# Editing an antibody Fv against a thioredoxin-like protein

The target is a thioredoxin-like fold domain-containing protein from Bacillota.

Target sequence: MTVQLVEMKNPCQSCIIVSDLMISLFEKIKPEYPDVDFIITIIEKPEEIRKIQGLEVEIFPAVLINDEQITCGNILHRRQLKSYIDIRR

Starting Fv, numbered sequentially along each chain: VH: QVHLVQSGSELKKPGASVKVSCKASGYTFTIHYIKWVRQAPGQGLEWMGWISTKSGKPAYAQGFTGRFVFSLDTSVDTAFLEISSLKTEDTGIYYCATTPNTYDSSGNALGGALAVWGRGTLVTVSS VL: QSVLTQPPSASGTPGQSVNISCSGSSSIFGRLFVYWYQQLPGTAPKLLIYRNNERLSGVPDRFSGSKSDTSASLAISGLRSEDEADYYCATPDFSLGRRLFGGGTKLTVL

Modelled complex:
């Protein structure tokens, strides 16, 4: 099971804030999910988008769980992210 | 070789029920979704919703949140669509579809593409 | 509520090119991936183009897709009589993992 944050290399200012909050949230919940791979993916070139399964809306940062896109540029609260993970386990 | 084999045509009267089957083979059934699409006679494609083959949790498009029920039997890799209280406007071809591979042979991700389709099940509702 | 609009019909002669348009009403249409399906008479739909412009392996290279902020286009060059079919665009409905289909375009090859 993977929980992935996808971001562009040079994001907009508000995108940086969202990414930082989501990275912090991933680190906070990681100990509760030792069997889950938390992944940060930085897209350096647009053609790399072709390799990312589950991405459906090109609005970043995006949170993917396995091959399903959960967010497009918005944050999740801790309870929301845990709920999305738990229902897919 | 990936296949979705759908049950045969159904002829029903208004008020009856129908259960269409969609048997999957050639891939791991429980790691994807089965998606349902309707096509009324002479009309376009209409999204009905999906069922997670891992969790069994369905999601229905607006207009399909009542008489339409998606279900599974994972022991035989089969998805079902049940329609209760049939109406004449339910007449149409019902397709199941899935994406058994994450990537095309080019190595590019297929995303939400419906790569494999059943042949469709014609449901005719007439008084 | 999002809508995908396609012309109801298109036509061309063998050897010509045709474009089939798909217009999205969503404010984020330019960020959505578009998919194209071919439906030959009496058959199930078949995937042609995924993620705006990627051709499924085995689809002839005379089929190509393009995308802008407000529209998508399926181009068919070197038209053949076997290309006579209905063509559908589709986008994800992100919030529930749904698909939205265009109304379809009936292509006639004269």

All structures and outcomes here come from computational predictions assessed at the interface, and none is measured.

## Step 1: VH K54E/N108E and VL R99N

Predicted binding is reduced, so the starting design remains the reference. In CDR-H3, VH E108 still rests against target R50 but lacks the asparagine's hydrogen bond to target K51, and the backbone bond from VH G107 to that lysine also disappears. VL N99, short and neutral, cannot keep the arginine's salt bridge with target E56. VH K54 only grazed the target, so these lost polar contacts are the likelier cause.

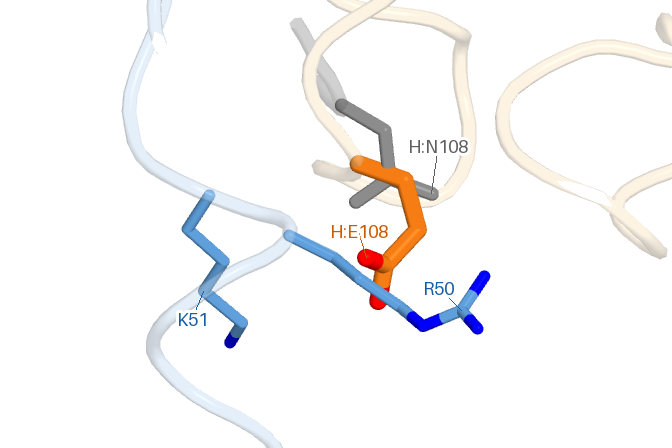
VH N108E beside target R50 and K51, with the old side chain gray, the new one orange and target residues blue. The close-ups each come from a single predicted structure, whose polar contacts are dashed; the description keeps to bonds found in a majority of the models.

## Step 2: VH G111Y and VL E54T/P92V

The calculation strongly disfavors this variant and finds no reliable pose. In the reference, VH G111 bonds to target Q53 through its backbone, VL E54 pairs with target R50, and VL P92 lies against target E56. A ring in place of glycine may crowd the loop, while threonine removes a complementary charge.

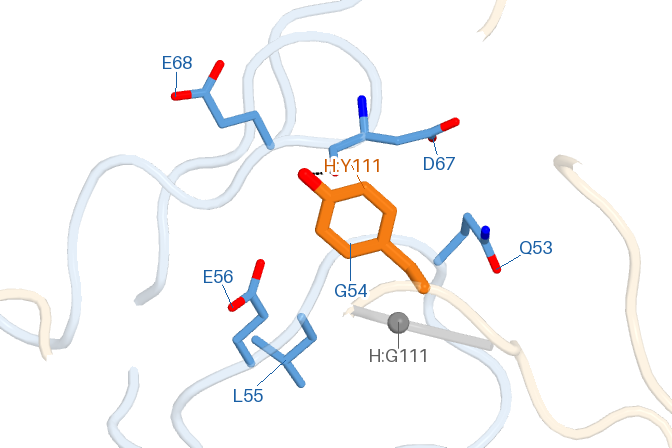
VH G111Y with target Q53 through E56, D67 and E68.

## Step 3: VH G111Y/G112R and VL L32D

The modelled interaction gets much weaker, and the binder's placement is uncertain. Both CDR-H3 glycines, whose backbones bond to target Q53 and E56, take on large side chains. VL L32D also puts a charge where leucine met the hydrophobic target V57, between the acidic E56 and E58.

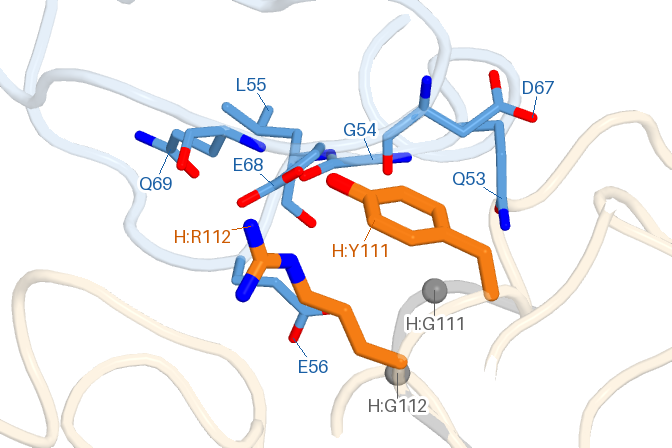
VH G111Y/G112R laid onto the reference pose, near target Q53 through E56 and D67 through Q69.

## Step 4: VH K54M/N108Q/G112R

Predicted binding is reduced, although the complex holds together. VH R112 keeps the backbone bond to target E56 and packs against it, but the salt bridge from VL R99 to that glutamate is lost. The longer VH Q108 only brushes target R50 and K51, and VH G107 loses its bond to the latter. VH M54 stays peripheral. A new bond from VL R51 to the target R50 backbone apparently does not compensate.

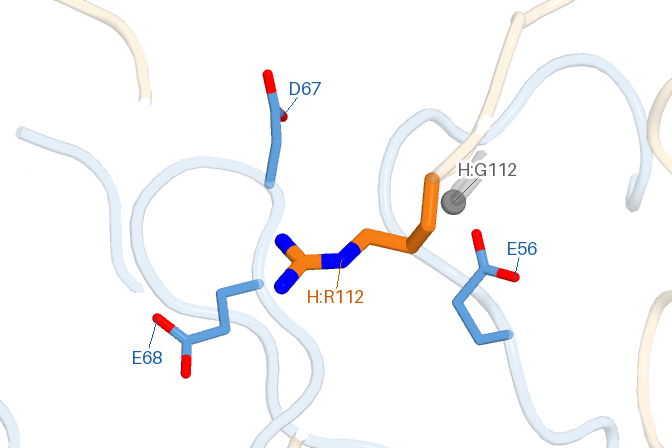
VH G112R beside target E56, D67 and E68.

## Step 5: VH L110V and VL L32T/R99Y

This combination is heavily disfavored by the calculation, with no dependable pose. VL R99Y removes a positive partner of target E56, and VL L32T shortens the side chain against target V57. Valine's branching could also disturb the VH L110 backbone, which bonds to target Q53. Their contributions cannot be separated.

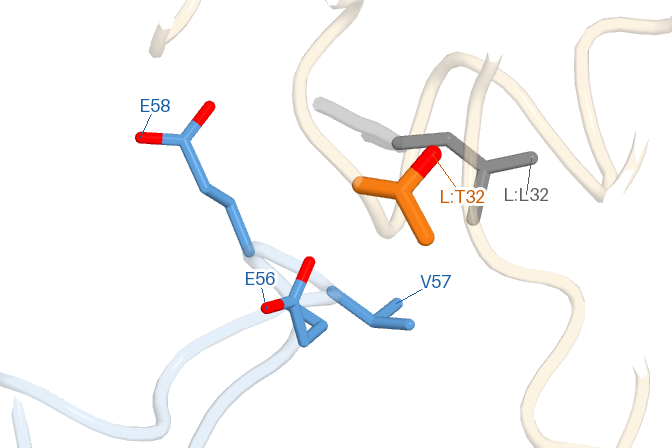
VL L32T laid onto the reference pose, beside target E56, V57 and E58.

## Step 6: VH S106I/G111F and VL I28T

Predicted binding falls sharply, and no convincing complex forms. VH S106 only skimmed target K51, while VL I28 made a hydrophobic contact with target I59 that threonine would suit less well. This is another failure with an aromatic residue at VH 111, suggesting little room for a ring beside target Q53.

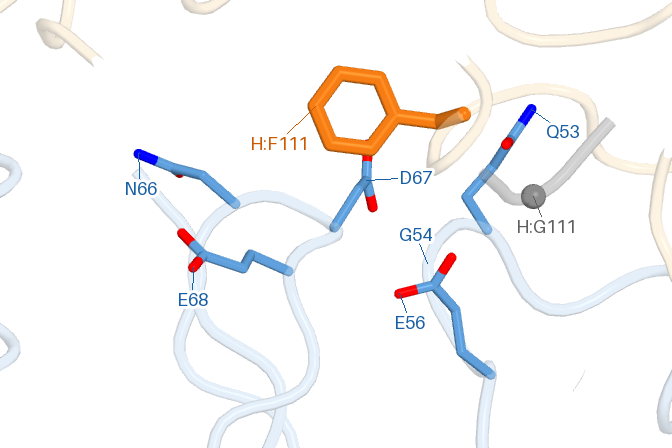
VH G111F with target Q53, G54, E56 and N66 through E68.

## Step 7: VH K57F/G107W and VL F33R

The modelled interaction gets far weaker, leaving the pose unresolved. VL F33 in CDR-L1 packs against target L55, E56 and E58 and pairs backbones with E56, so arginine sacrifices a well-seated ring. Tryptophan adds great bulk where VH G107 bonds to target K51, and VH K57F alters a contact with target I87.

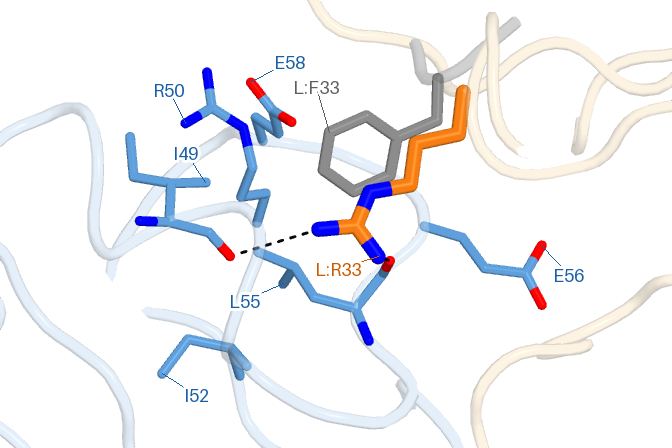
VL F33R among target I49, R50, I52, L55, E56 and E58.

## Step 8: VH K57R and VL R31V/L32T

Predicted binding is improved, and this variant becomes the reference. VH R57 lies against target I87 as lysine did. VL V31 retains the backbone bond to target E58 and the contact with I59, but stops packing on E58, while VL T32 only grazes target E56 and V57.

The gains appear elsewhere: VH Y33 bonds to the target I65 backbone and packs against E68. VH N101 settles against target Q53 as VH T102, L110 and G111 lose their contacts with it. The heavy chain seems to shift, but no single edit clearly explains the improvement.

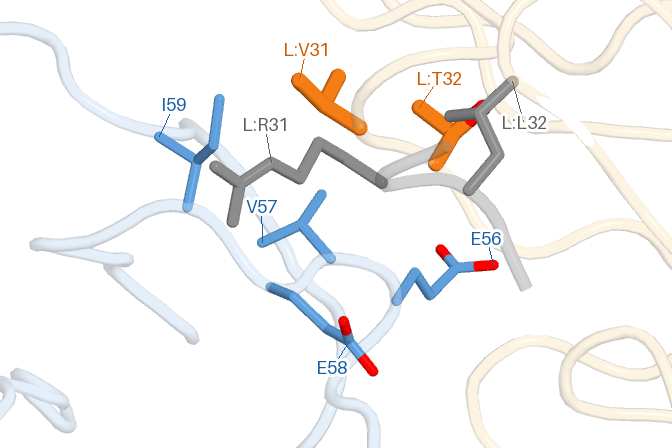
VL R31V/L32T along target E56 through I59.

## Step 9: VH N101I/Y103F and VL R99Y

The calculation ranks this far below the reference and cannot settle on a pose. Each edit removes a polar group in use: the VH N101 amide bonds to target Q53 and D67, the VH Y103 hydroxyl to the target K51 backbone, and VL R99 pairs with target E56. Hydrophobic contact is probably a poor substitute here.

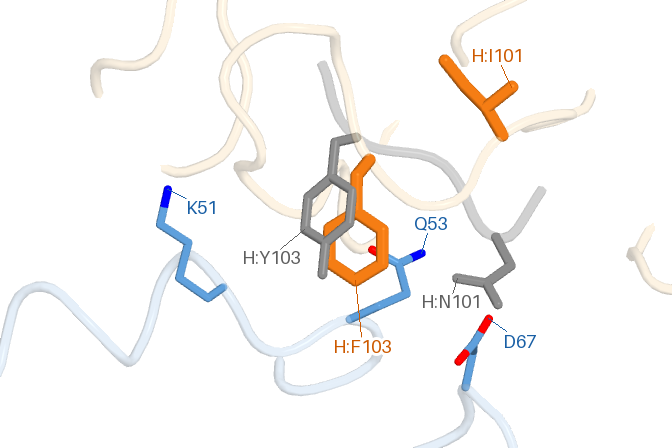
VH N101I/Y103F near target K51, Q53 and D67.

## Step 10: VH N101S/G111S/G112E

Predicted binding is greatly reduced, without a trustworthy pose. Serine may be too short to link target Q53 and D67 as VH N101 does. VH G111S adds a side chain near target G54, and VH G112E puts an acid where the backbone bonds to target E56, inviting repulsion.

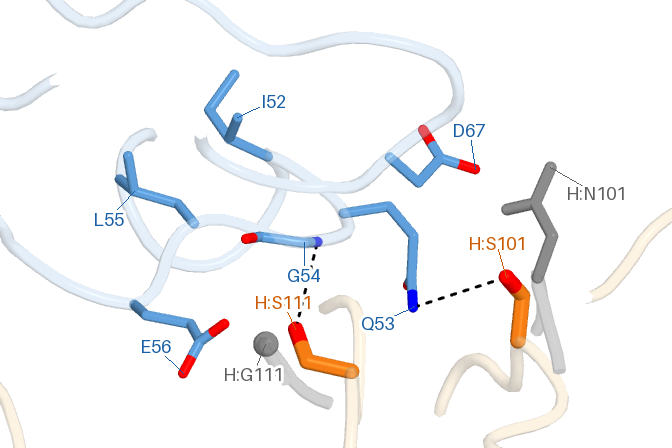
VH N101S/G111S with target I52 through E56 and D67.

## Step 11: VH Y33Q/A109E and VL P92L

The modelled interaction weakens greatly and the docking becomes unreliable. Glutamine replaces the VH Y33 ring that packed against target N66, E68 and R88, and VL P92L adds bulk beside target E56. VH A109 pairs backbones with target R50 and tucks against K51 and Q53, a space that may be too tight for glutamate despite the nearby positive charges.

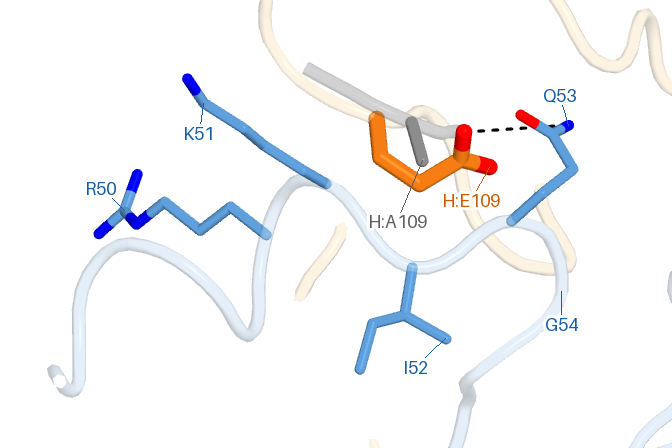
VH A109E beside target R50 through G54.

## Step 12: VH R57T/N101Y/A109G

These edits are strongly disfavored by the calculation, though a pose survives. VH G109 keeps the backbone bond to target R50 but, lacking alanine's methyl, no longer packs against K51 and Q53. VH Y101 loses the asparagine's bonds to target Q53 and D67, while VH T57 still meets target I87. Contacts from VH Y33 and G107 also go, apparently outweighing new packing by VL V31 and T32 on target V57.

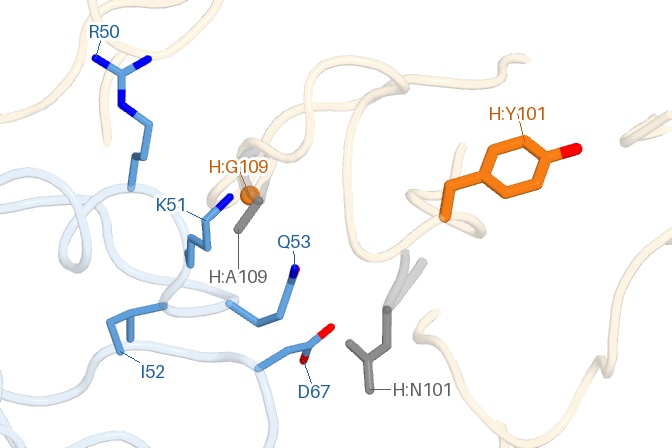
VH N101Y/A109G with target R50 through Q53 and D67.

## Step 13: VH N101R/A109E and VL V31I

Predicted binding drops steeply, and no reliable placement emerges. VL V31I is a conservative change beside target I59. The likelier trouble lies in CDR-H3, where long charged side chains replace two compact residues touching target Q53.

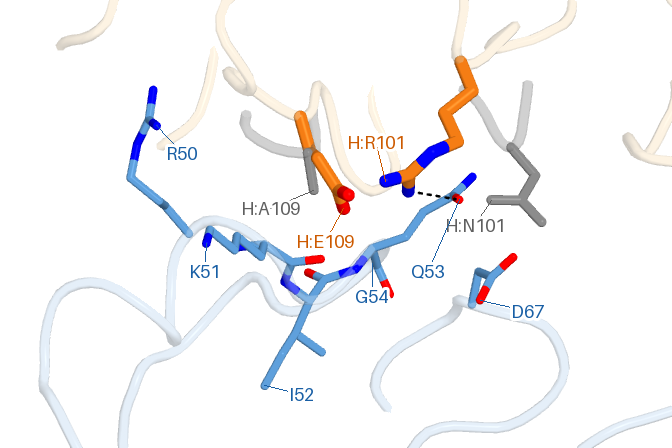
VH N101R/A109E near target R50 through G54 and D67.

## Step 14: VL V31R/N53D/R99K

The modelled interaction gets stronger, making this the new reference. VL N53 in CDR-L2 had no lasting contact, whereas aspartate forms a salt bridge with target R50. Restoring VL R31 recovers packing on target E58. Both plausibly help, even as VL K99 gives up the salt bridge to target E56.

The heavy chain also readjusts. VH T102 and G111 regain target Q53 and VH N108 bonds to target K51, while VH Y33 and N101 lose the contacts gained in step 8.

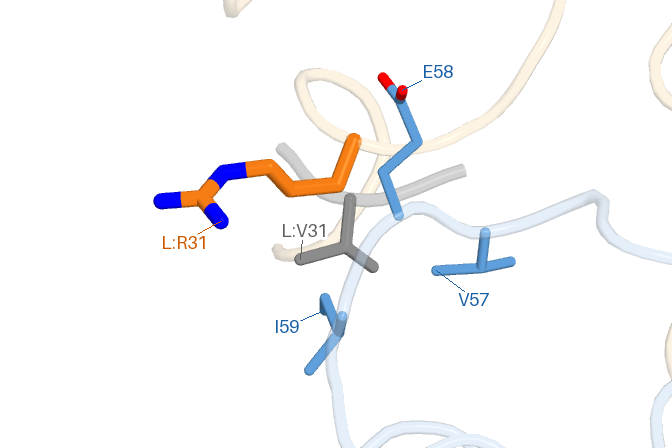
VL V31R beside target V57, E58 and I59.

## Step 15: VH Y103W/N108I/G111T

Predicted binding is reduced. VH W103 still bonds to the target K51 backbone, but its packing moves to Q53. VH T111 fits, trading the backbone bond to target Q53 for packing there and a bond to G54. VH I108 touches target R50 and K51 but has no polar group for the lysine, which also loses its bond from VH G107. That may explain the decline, despite some new contacts elsewhere.

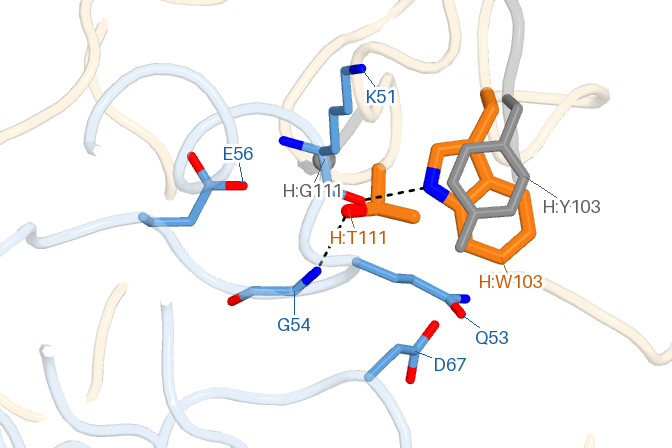
VH Y103W/G111T with target K51, Q53, G54, E56 and D67.

## Step 16: VH G107N and VL R31L/Y35N

The calculation disfavors this variant. VH N107 preserves the backbone bond to target K51. VL L31 keeps its backbone bond to target E58 and still meets I59, but loses the packing on E58. VL N35 seems too short to replace tyrosine's hydrogen bond to target E56, a plausible cost. Heavy-chain contacts reshuffle too, with VH N101 gaining a bond while VH N108 and G111 lose theirs.

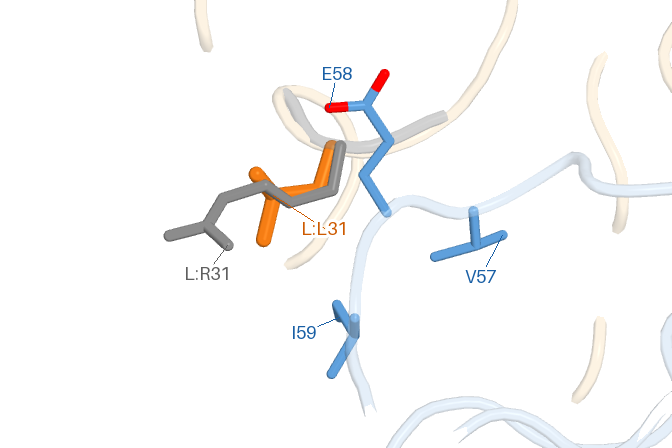
VL R31L beside target V57, E58 and I59.

## Step 17: VL P92A/F94M/K99R

Predicted binding is improved, and these CDR-L3 edits enter the reference. The local contacts do not explain why. VL M94 abandons phenylalanine's packing on target V57 and Q69 through C72, VL A92 only brushes target E56, and VL R99 does not recover its salt bridge.

Elsewhere, VH W50 gains packing on target E68 and VH Y103 on Q53, while VH S106 takes over bonding to target K51 from VH Y103 and G107. A slimmer CDR-L3 may let the Fv seat differently.

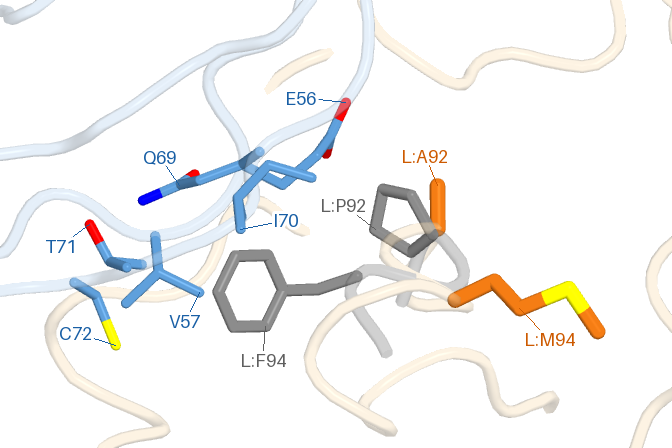
VL P92A/F94M near target E56, V57 and Q69 through C72.

## Step 18: VH A109I and VL I28Y/L96Y

The modelled interaction gets much weaker, with no credible pose, so the reference stands. Each edit enlarges a residue already touching the target: VH A109 at Q53, VL I28 at V57 and I59, and VL L96 at Q69. Crowding is a reasonable inference.

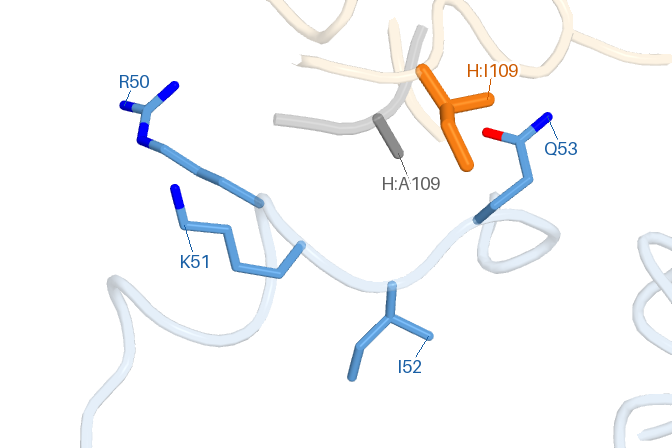
VH A109I laid onto the reference pose, beside target R50 through Q53.

## The resulting design

The best design comes from step 17, with a confidently modelled interface and predicted binding far better than the start. It carries VH K57R and VL L32T/N53D/P92A/F94M, with VL R31 and R99 back to their original identities.

Final sequence: VH: QVHLVQSGSELKKPGASVKVSCKASGYTFTIHYIKWVRQAPGQGLEWMGWISTKSGRPAYAQGFTGRFVFSLDTSVDTAFLEISSLKTEDTGIYYCATTPNTYDSSGNALGGALAVWGRGTLVTVSS VL: QSVLTQPPSASGTPGQSVNISCSGSSSIFGRTFVYWYQQLPGTAPKLLIYRNDERLSGVPDRFSGSKSDTSASLAISGLRSEDEADYYCATADMSLGRRLFGGGTKLTVL

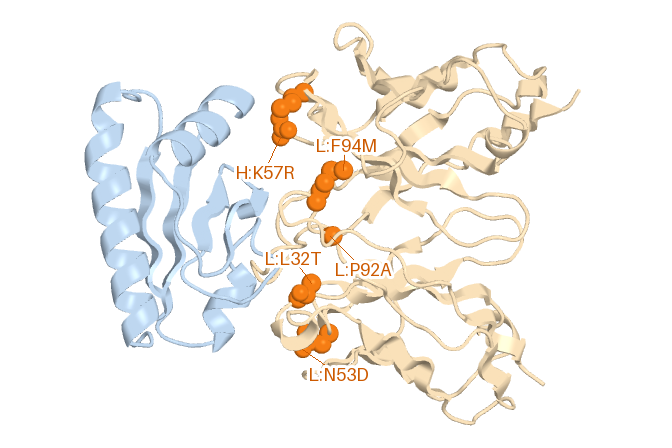
The whole final complex, with the target pale blue, the binder pale orange and side chains that differ from the start as orange spheres.

## What this target wants from a binder

The predictions favor a binder that follows target I49 through I59, with many hydrogen bonds involving backbone. Since edits always came in groups, individual preferences remain inferences.

In CDR-H3, they favor alanine at VH 109, glycines at VH 111 and 112, and asparagines at VH 101 and 108, the latter bonding to target K51. On the light chain, acidic VL D53 and E54 complement target R50, while VL R51 donates hydrogen bonds to the target backbone. Aromatic VL F33 and Y35 hold target E56, VL R31 lies along E58, and aliphatic VL I28 covers V57 and I59. Target E68 pairs with basic VH R57, though target R88 brings a like charge close by.

The calculation argues against rings at VH 111, larger side chains or glycine at VH 109, acids beside target E56, and removing the polar groups that meet target K51 and Q53. The phenylalanine at VL 94 and the salt bridge from VL 99 appear dispensable, despite their prominence in the starting model.